Mutating an antibody Fv against a putative ribose-5-phosphate isomerase B

Our target is a bacterial putative ribose-5-phosphate isomerase B: MSKTIVIGSDHGGFNLKKVLIEALQDWGYTVEDEGPDCLDSCDYPLFAAKVVDKIKADNEKLGVLICGTGQGMTMTANRMGVRAALCTNEFLARMSREHNDARILCLGERVTGQGVALGILKAFLETDFGGDRHQRRIDLIDTVSK

We start from this antibody Fv, with VH and VL each numbered sequentially: VH: EVQLVESGGGLIQPGGSLRLSCVVSGFDIDDHAMSWIRQAPGKGLEWVSVIGVFGQTQYADSVKGRFTISRDSSQNTLYLQMNSLRAEDTAVYYCARNELLRLAWGQGTLVTVSS VL: DIQMTQSPSPLSASVGDRVTITCQASQDISDYLNWYQQKPGKAPKLLIHDATTLEAGVPSRFSGSGSGTDFTFTISSLQPEDIATYYCQQSKKWPLTFGGGTKVEIK

A model of the two together, with the target as the first chain:
Amino acid sequence: MSKTIVIGSDHGGFNLKKVLIEALQDWGYTVEDEGPDCLDSCDYPLFAAKVVDKIKADNEKLGVLICGTGQGMTMTANRMGVRAALCTNEFLARMSREHNDARILCLGERVTGQGVALGILKAFLETDFGGDRHQRRIDLIDTVSK
Amino acid sequence: EVQLVESGGGLIQPGGSLRLSCVVSGFDIDDHAMSWIRQAPGKGLEWVSVIGVFGQTQYADSVKGRFTISRDSSQNTLYLQMNSLRAEDTAVYYCARNELLRLAWGQGTLVTVSS
Amino acid sequence: DIQMTQSPSPLSASVGDRVTITCQASQDISDYLNWYQQKPGKAPKLLIHDATTLEAGVPSRFSGSGSGTDFTFTISSLQPEDIATYYCQQSKKWPLTFGGGTKVEIK
Repeated sequence: MSKTIVIGSDHGGFNLKKVLIEALQDWGYTVEDEGPDCLDSCDYPLFAAKVVDKIKADNEKLGVLICGTGQGMTMTANRMGVRAALCTNEFLARMSREHNDARILCLGERVTGQGVALGILKAFLETDFGGDRHQRRIDLIDTVSK
Repeated sequence: EVQLVESGGGLIQPGGSLRLSCVVSGFDIDDHAMSWIRQAPGKGLEWVSVIGVFGQTQYADSVKGRFTISRDSSQNTLYLQMNSLRAEDTAVYYCARNELLRLAWGQGTLVTVSS
Repeated sequence: DIQMTQSPSPLSASVGDRVTITCQASQDISDYLNWYQQKPGKAPKLLIHDATTLEAGVPSRFSGSGSGTDFTFTISSLQPEDIATYYCQQSKKWPLTFGGGTKVEIK
């Protein structure tokens, strides 16, 4: 069971990131905030890369990436080779974990209200990977993307 | 009304074991991170252990390997199993609920480890 | 771990005095700081959360200020019932850590 969550955003996801950090701490998680630490305009791929690198280095960690829509964070993380899921509801969050072993949850601050985002995050964190047949299909994701 | 009631403290010899209990009411124990925090006589407050919303546990280095935090959702009860007790474990042990980054405290139970 | 350094300890003051207690964190904790009051034989009681916000029912003579690493707790006019030990506590990271405490006494 993961004890550490690595979180990052761009300026467009900064406020939601703060809300999620507070909830994660309140729920008893260790949080590693990869930035940014202010609202100044910034380049989301740089912060996505920081989170992805930590997730690659430690199989026990899960990640959260937030930008305006979540799209850029999702695309960057997946191109870097860590399974990331953009989730707009709790069902997608549960399935992304249970079936796809998603390692990074992506959210859009302009898409998802704070209360719904907290519910999505909870669903992502409480759901374990199902393994078995799903593992084989996940391995194909890497094979076909070559 | 939120209440946290600790029990199970007492006098024990070094090397002994005790299990502390904290019965909570006014909330579901599974919805909050729950901690044990202790205070040696005349000393300050020291965090001991936490169990998170999804069952994840953390321990202070001074108790790691000797103490085990757990909960029973059906009885709304937090536990601290304390093994290999030492004199420096003598303290009042508080059960605490974490909510919105704030602690709500029980009244504590005294553990005295002495020959 | 985040170290919390609290001063003074102890503190003596007269009824009606302004009392100031400071708390310093070893790293930036933004506004994730709480202040507790503990009377002898009692559990700690939350007075201030998020550095500045009074808990419901807490008298307005109590206040908190600061952010980042330096925080201040103030009693604007000390009352006899304010005799207690006061603790700061950071809530930014696990493990939760506390200041060493400030025992406030009436001289």

All the structures and binding effects here are computed rather than measured, and it would take experiments to confirm them.

In the first trial we make VL p.Trp94Arg, and its predicted binding falls far short of the starting design. The tryptophan, in CDR-L3, hydrogen-bonds to the backbone of target Gln25 and rests against target Gly28. With arginine, the Fv has no reliable placement on the target. Glycine leaves the backbone exposed, so a broad, flat ring probably covers this spot in a way that a flexible, charged chain cannot. We keep the tryptophan.

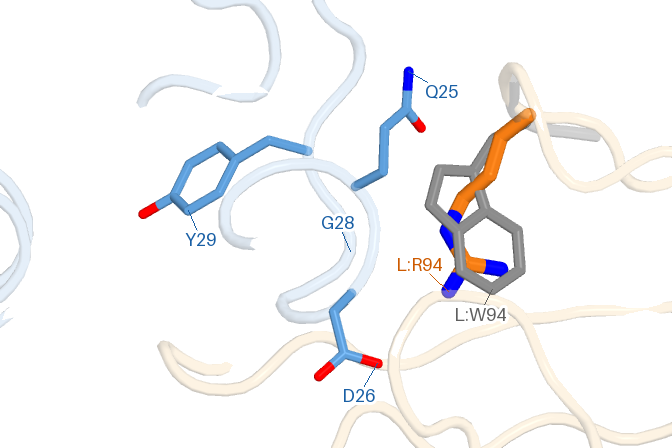
VL p.Trp94Arg is laid onto the earlier design's pose, with the old side chain in gray, the new one in orange, and target Gln25, Asp26, Gly28 and Tyr29 in blue. Throughout, dashed lines are the polar contacts of just the one model drawn; the text goes by what most predictions agree on, which may be fewer bonds.

Trial two is VH p.Ala33Leu, and predicted affinity declines steeply from the start. This CDR-H1 alanine sets its methyl group against target Trp27, whereas the leucine variant yields no convincing complex. The likely reading is that the proteins approach too closely here to admit three more carbons. Alanine stays.

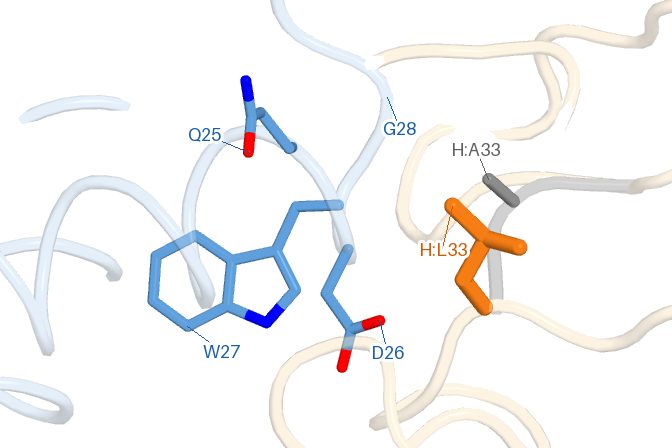
VH p.Ala33Leu is shown beside target Gln25, Asp26, Trp27 and Gly28.

Trial three compares VH p.Ile29Leu with the starting design, and the computed outcome is flat for binding. We are still in CDR-H1, but neither side chain makes a lasting contact with the target. Exchanging two hydrophobic isomers presumably leaves the binding surface much as it is, and we retain isoleucine.

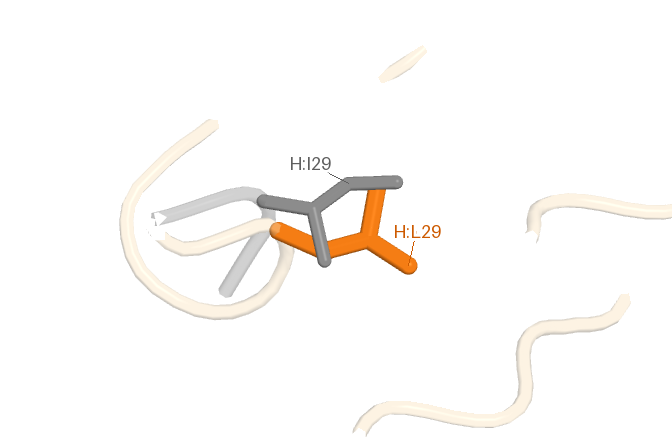
VH p.Ile29Leu appears with no target residue near enough to be drawn.

In trial four, the VH p.Gly52Ile variant is predicted to underperform the start by a wide margin. The glycine, in CDR-H2, only brushes target Trp27 and Gly28, yet with isoleucine no dependable binding arrangement emerges. Its neighbour, VH Val53, shares a backbone-to-backbone hydrogen bond with target Trp27, which takes a close approach. A branched side chain may block that approach or distort the loop, and we stay with glycine.

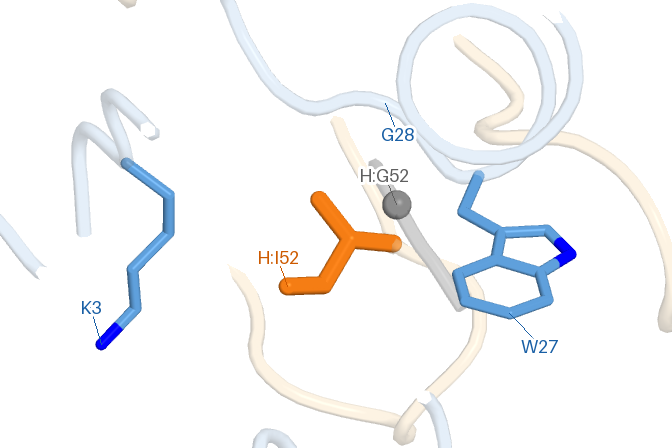
VH p.Gly52Ile is shown with target Lys3, Trp27 and Gly28.

For trial five, VH p.Glu99Gln, modelled affinity shows no real departure from the start. This CDR-H3 position grazes target Asp26 both before and after. You might expect a benefit from removing a negative charge near an aspartate, but the two seem to interact too little for it to matter. The mutation is not carried forward.

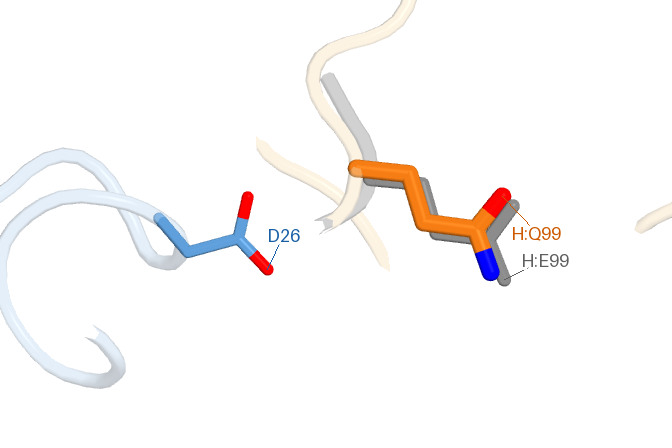
VH p.Glu99Gln is drawn near target Asp26.

Trial six sets VH p.Leu101Pro against the starting design, and the computed result is strongly negative for binding. This CDR-H3 leucine lies against target Glu22, Gln25 and Asp26, along a helix, while its backbone hydrogen-bonds to that aspartate. The proline variant cannot be placed with any certainty. Proline has no amide hydrogen to donate and restricts the backbone, so it could spoil both the bond and the packing. We keep leucine.

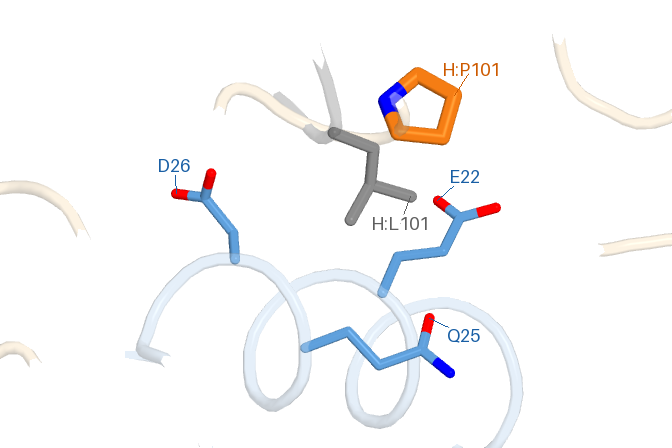
VH p.Leu101Pro is shown alongside target Glu22, Gln25 and Asp26.

In trial seven, VL p.Ser91Asn outperforms the starting design in predicted binding. The serine, in CDR-L3, hardly reaches target Gln25, while asparagine forms a hydrogen bond with it. The longer side chain ends in an amide that can both donate and accept, which plausibly makes it a better partner for a glutamine. This variant becomes the best design so far.

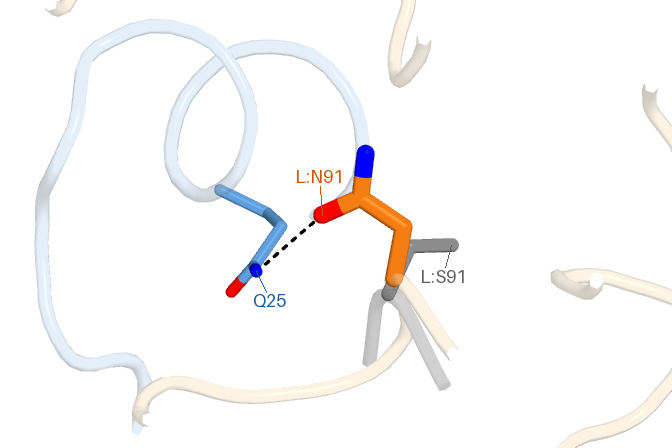
VL p.Ser91Asn is shown next to target Gln25.

Trial eight adds VL p.Tyr32Asn, and expected affinity declines from the best design so far. The CDR-L1 tyrosine both leans on target Glu22 and hydrogen-bonds to it, but asparagine makes only glancing contact. In addition, VL Asn91 loses its bond to target Gln25, and VL Asp31 now lies close to target Glu22, putting two negative charges together. Tyrosine's reach and ring seem to support this whole patch, and it remains.

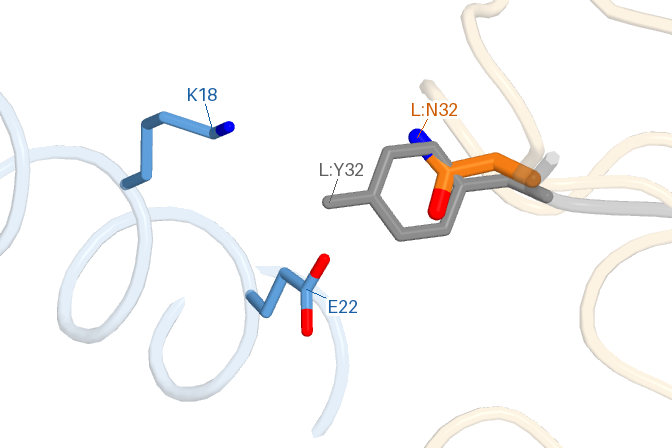
VL p.Tyr32Asn appears with target Lys18 and Glu22.

Trial nine tests VH p.Glu99Asn against the best design so far, and computed binding comes out level. Asparagine, like glutamate, merely skims target Asp26. Two neutral amides of different lengths have now made little difference, suggesting that the charge here contributes little. We leave the glutamate in place.

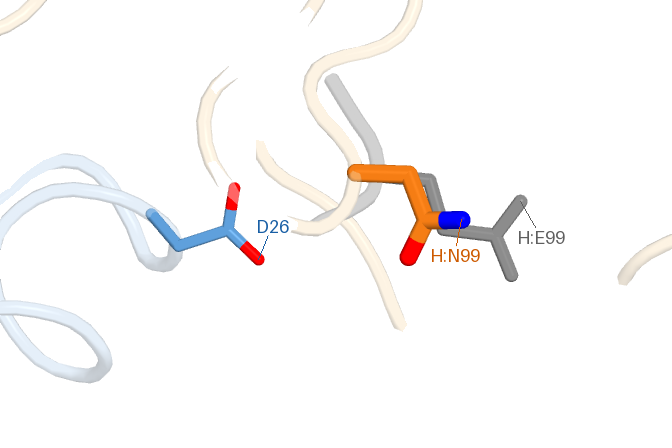
VH p.Glu99Asn is shown near target Asp26.

In trial ten, VH p.Val53Ile is predicted to bind better than the best design so far. At this CDR-H2 position, both residues press against target Trp27 and share a backbone-to-backbone hydrogen bond with it, so the contacts alone do not explain the gain. Perhaps the extra carbon fills the space beside the ring more snugly while preserving valine's branched shape. We carry VH Ile53 forward with VL Asn91.

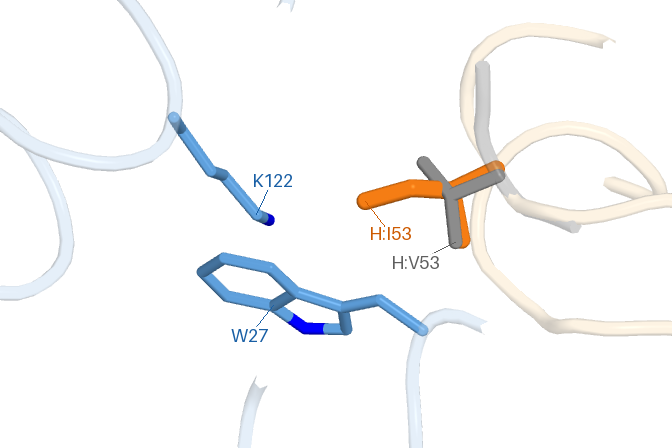
VH p.Val53Ile is drawn with target Trp27 and Lys122.

With trial eleven, VL p.Leu96Phe, predicted affinity drops below the best design so far. Either residue at this CDR-L3 position has only marginal contact with target Gln25, and the changes occur elsewhere. VH Asn98 gains a hydrogen bond to the backbone of target Asp26, and the backbone of VL Lys92 gains one to target Gln25. Meanwhile, VH Ala33 loses its packing against target Trp27, and VL Asn91 its bond to target Gln25. The larger ring may nudge the interface into an unfavorable trade. Leucine stays.

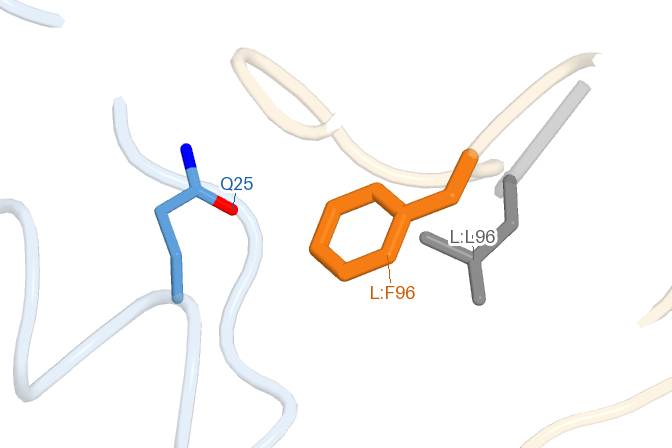
VL p.Leu96Phe is shown beside target Gln25.

Trial twelve compares VH p.Asn98Gln with the best design so far, and the computed outcome is positive for binding. The CDR-H3 asparagine already hydrogen-bonds to target Asp26, and glutamine does so while also nestling against it. VH Ala33 gains a backbone-to-backbone bond with the same aspartate, although VH Leu101 stops packing against it. One extra methylene apparently lets the loops settle better around this residue. VH Gln98 joins the two mutations we are carrying.

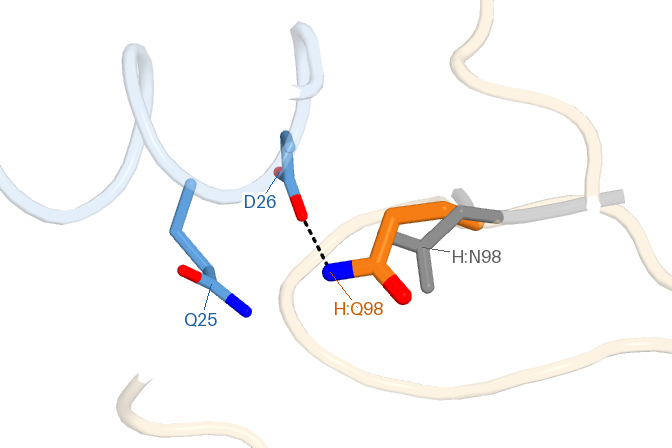
VH p.Asn98Gln appears with target Gln25 and Asp26.

In trial thirteen, VH p.Phe54Arg greatly underperforms the best design so far in modelled binding. The CDR-H2 phenylalanine sits among target Tyr29, Lys122, Leu125 and Glu126, and with arginine we get no trustworthy complex. Although that patch includes charged residues, their carbon stems can form a nonpolar surface with the tyrosine and leucine. Such a surface probably suits a phenyl ring far better than a partly buried charge, and we retain phenylalanine.

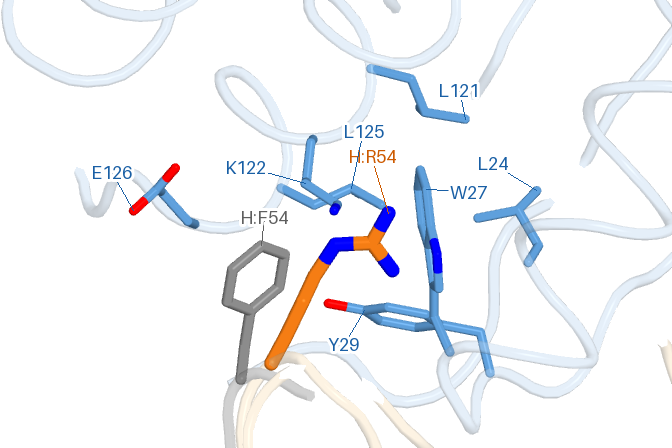
VH p.Phe54Arg is laid onto the earlier design's pose, among target residues including Tyr29, Lys122, Leu125 and Glu126.

Trial fourteen is VH p.Gly52Arg, and expected affinity falls sharply from the best design so far. Glycine's light touch on target Trp27 and Gly28 gives way to an uncertain placement of the Fv. Arginine is flexible and charged, unlike the isoleucine we tried here, so their shared result points toward bulk or backbone shape as the problem. Glycine stays.

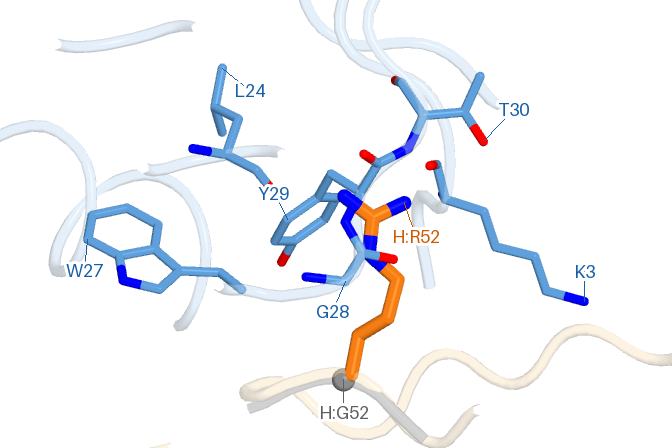
VH p.Gly52Arg is overlaid on the earlier design's pose, near target residues including Lys3, Trp27, Gly28 and Tyr29.

Trial fifteen sets VL p.Lys92Arg against the best design so far, and the computed effect on binding is flat. By now this CDR-L3 lysine scarcely meets target Gln25, while arginine forms a salt bridge with target Asp33. A new contact need not bring a net gain, since an ion pair may only repay the cost of shedding water and fixing a long side chain. We keep lysine.

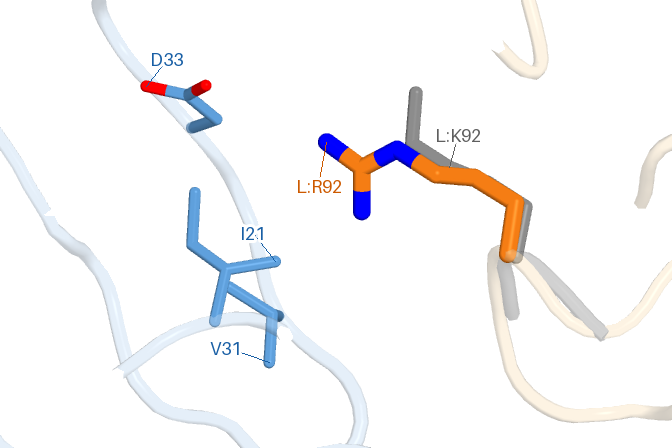
VL p.Lys92Arg is shown with target Ile21, Val31 and Asp33.

In trial sixteen, VH p.Leu101Phe is predicted to bind far worse than the best design so far. Like leucine, phenylalanine lies against target Glu22 and Gln25 and hydrogen-bonds through its backbone to target Asp26. Further away, VH Ala33 loses its backbone bond with target Asp26, and VH Thr57 loses one to target Lys3, while VH Gln56 gains packing against that lysine. The local contacts do not account for the drop, but the ring may shift the Fv enough to break those other bonds. Leucine remains.

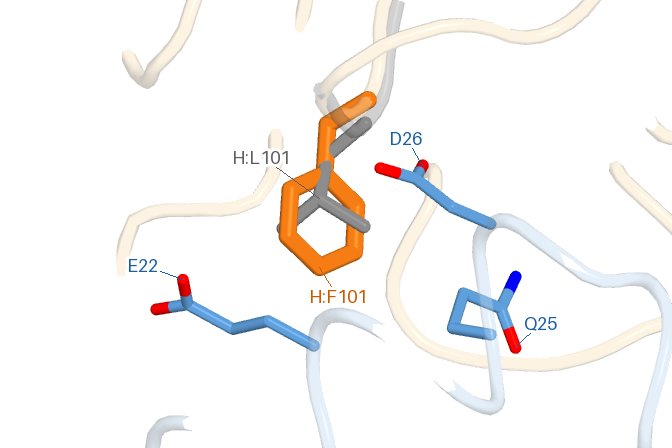
VH p.Leu101Phe is drawn alongside target Glu22, Gln25 and Asp26.

For trial seventeen, VH p.Gly52Leu, predicted affinity shows a large decline from the best design so far. Where glycine just skirts target Trp27 and Gly28, leucine leaves no well-defined binding mode. Leucine branches further from the backbone than isoleucine does, yet fares similarly, which again suggests that the site needs glycine's small size or conformational freedom. We keep glycine.

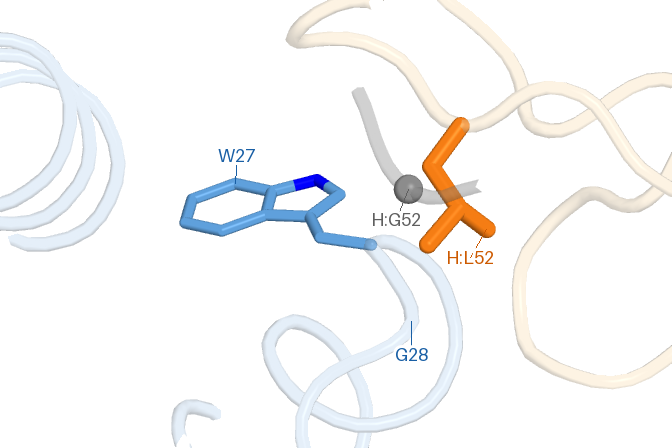
VH p.Gly52Leu is shown beside target Trp27 and Gly28.

The best design overall therefore carries VL p.Ser91Asn, VH p.Val53Ile and VH p.Asn98Gln. Its interface is modelled with confidence, and it is predicted to bind far better than the start.

Here is its sequence: VH: EVQLVESGGGLIQPGGSLRLSCVVSGFDIDDHAMSWIRQAPGKGLEWVSVIGIFGQTQYADSVKGRFTISRDSSQNTLYLQMNSLRAEDTAVYYCARQELLRLAWGQGTLVTVSS VL: DIQMTQSPSPLSASVGDRVTITCQASQDISDYLNWYQQKPGKAPKLLIHDATTLEAGVPSRFSGSGSGTDFTFTISSLQPEDIATYYCQQNKKWPLTFGGGTKVEIK

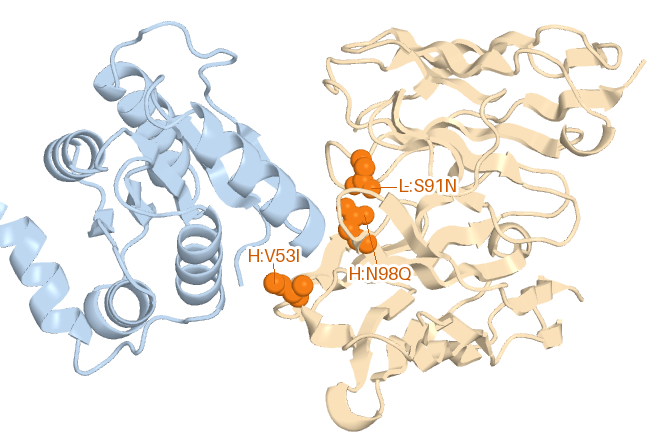
The whole final complex shows the target in pale blue and the binder in pale orange, with side chains that differ from the start as orange spheres.

So what does this target want from a binder? The predictions favor a close fit around the end of its helix, from Glu22 through Trp27, and the loop that follows. Target Asp26 is a hub, held by the amide of VH Gln98 and the backbones of VH Ala33, Leu100 and Leu101. Target Gln25 suits another amide, VL Asn91, while VH Gln56 and Gln58 hydrogen-bond to the backbones of target Trp27 and Gly28, respectively.

Around those bonds, the predictions favor hydrophobic and aromatic side chains: VH Ile53 against target Trp27 and Lys122, VH Phe54 in the patch around target Tyr29 and Leu125, VH Leu101 along the helix, VL Tyr32 at target Glu22, and VL Trp94 over target Gln25 and Gly28.

They argue against adding bulk at VH Gly52, VH Ala33 or VL Leu96, putting proline or phenylalanine at VH Leu101, shortening VL Tyr32, or trading VH Phe54 or VL Trp94 for arginine. The predicted gains come from modest extensions that keep a residue's polar or hydrophobic character and leave room for the backbones to meet.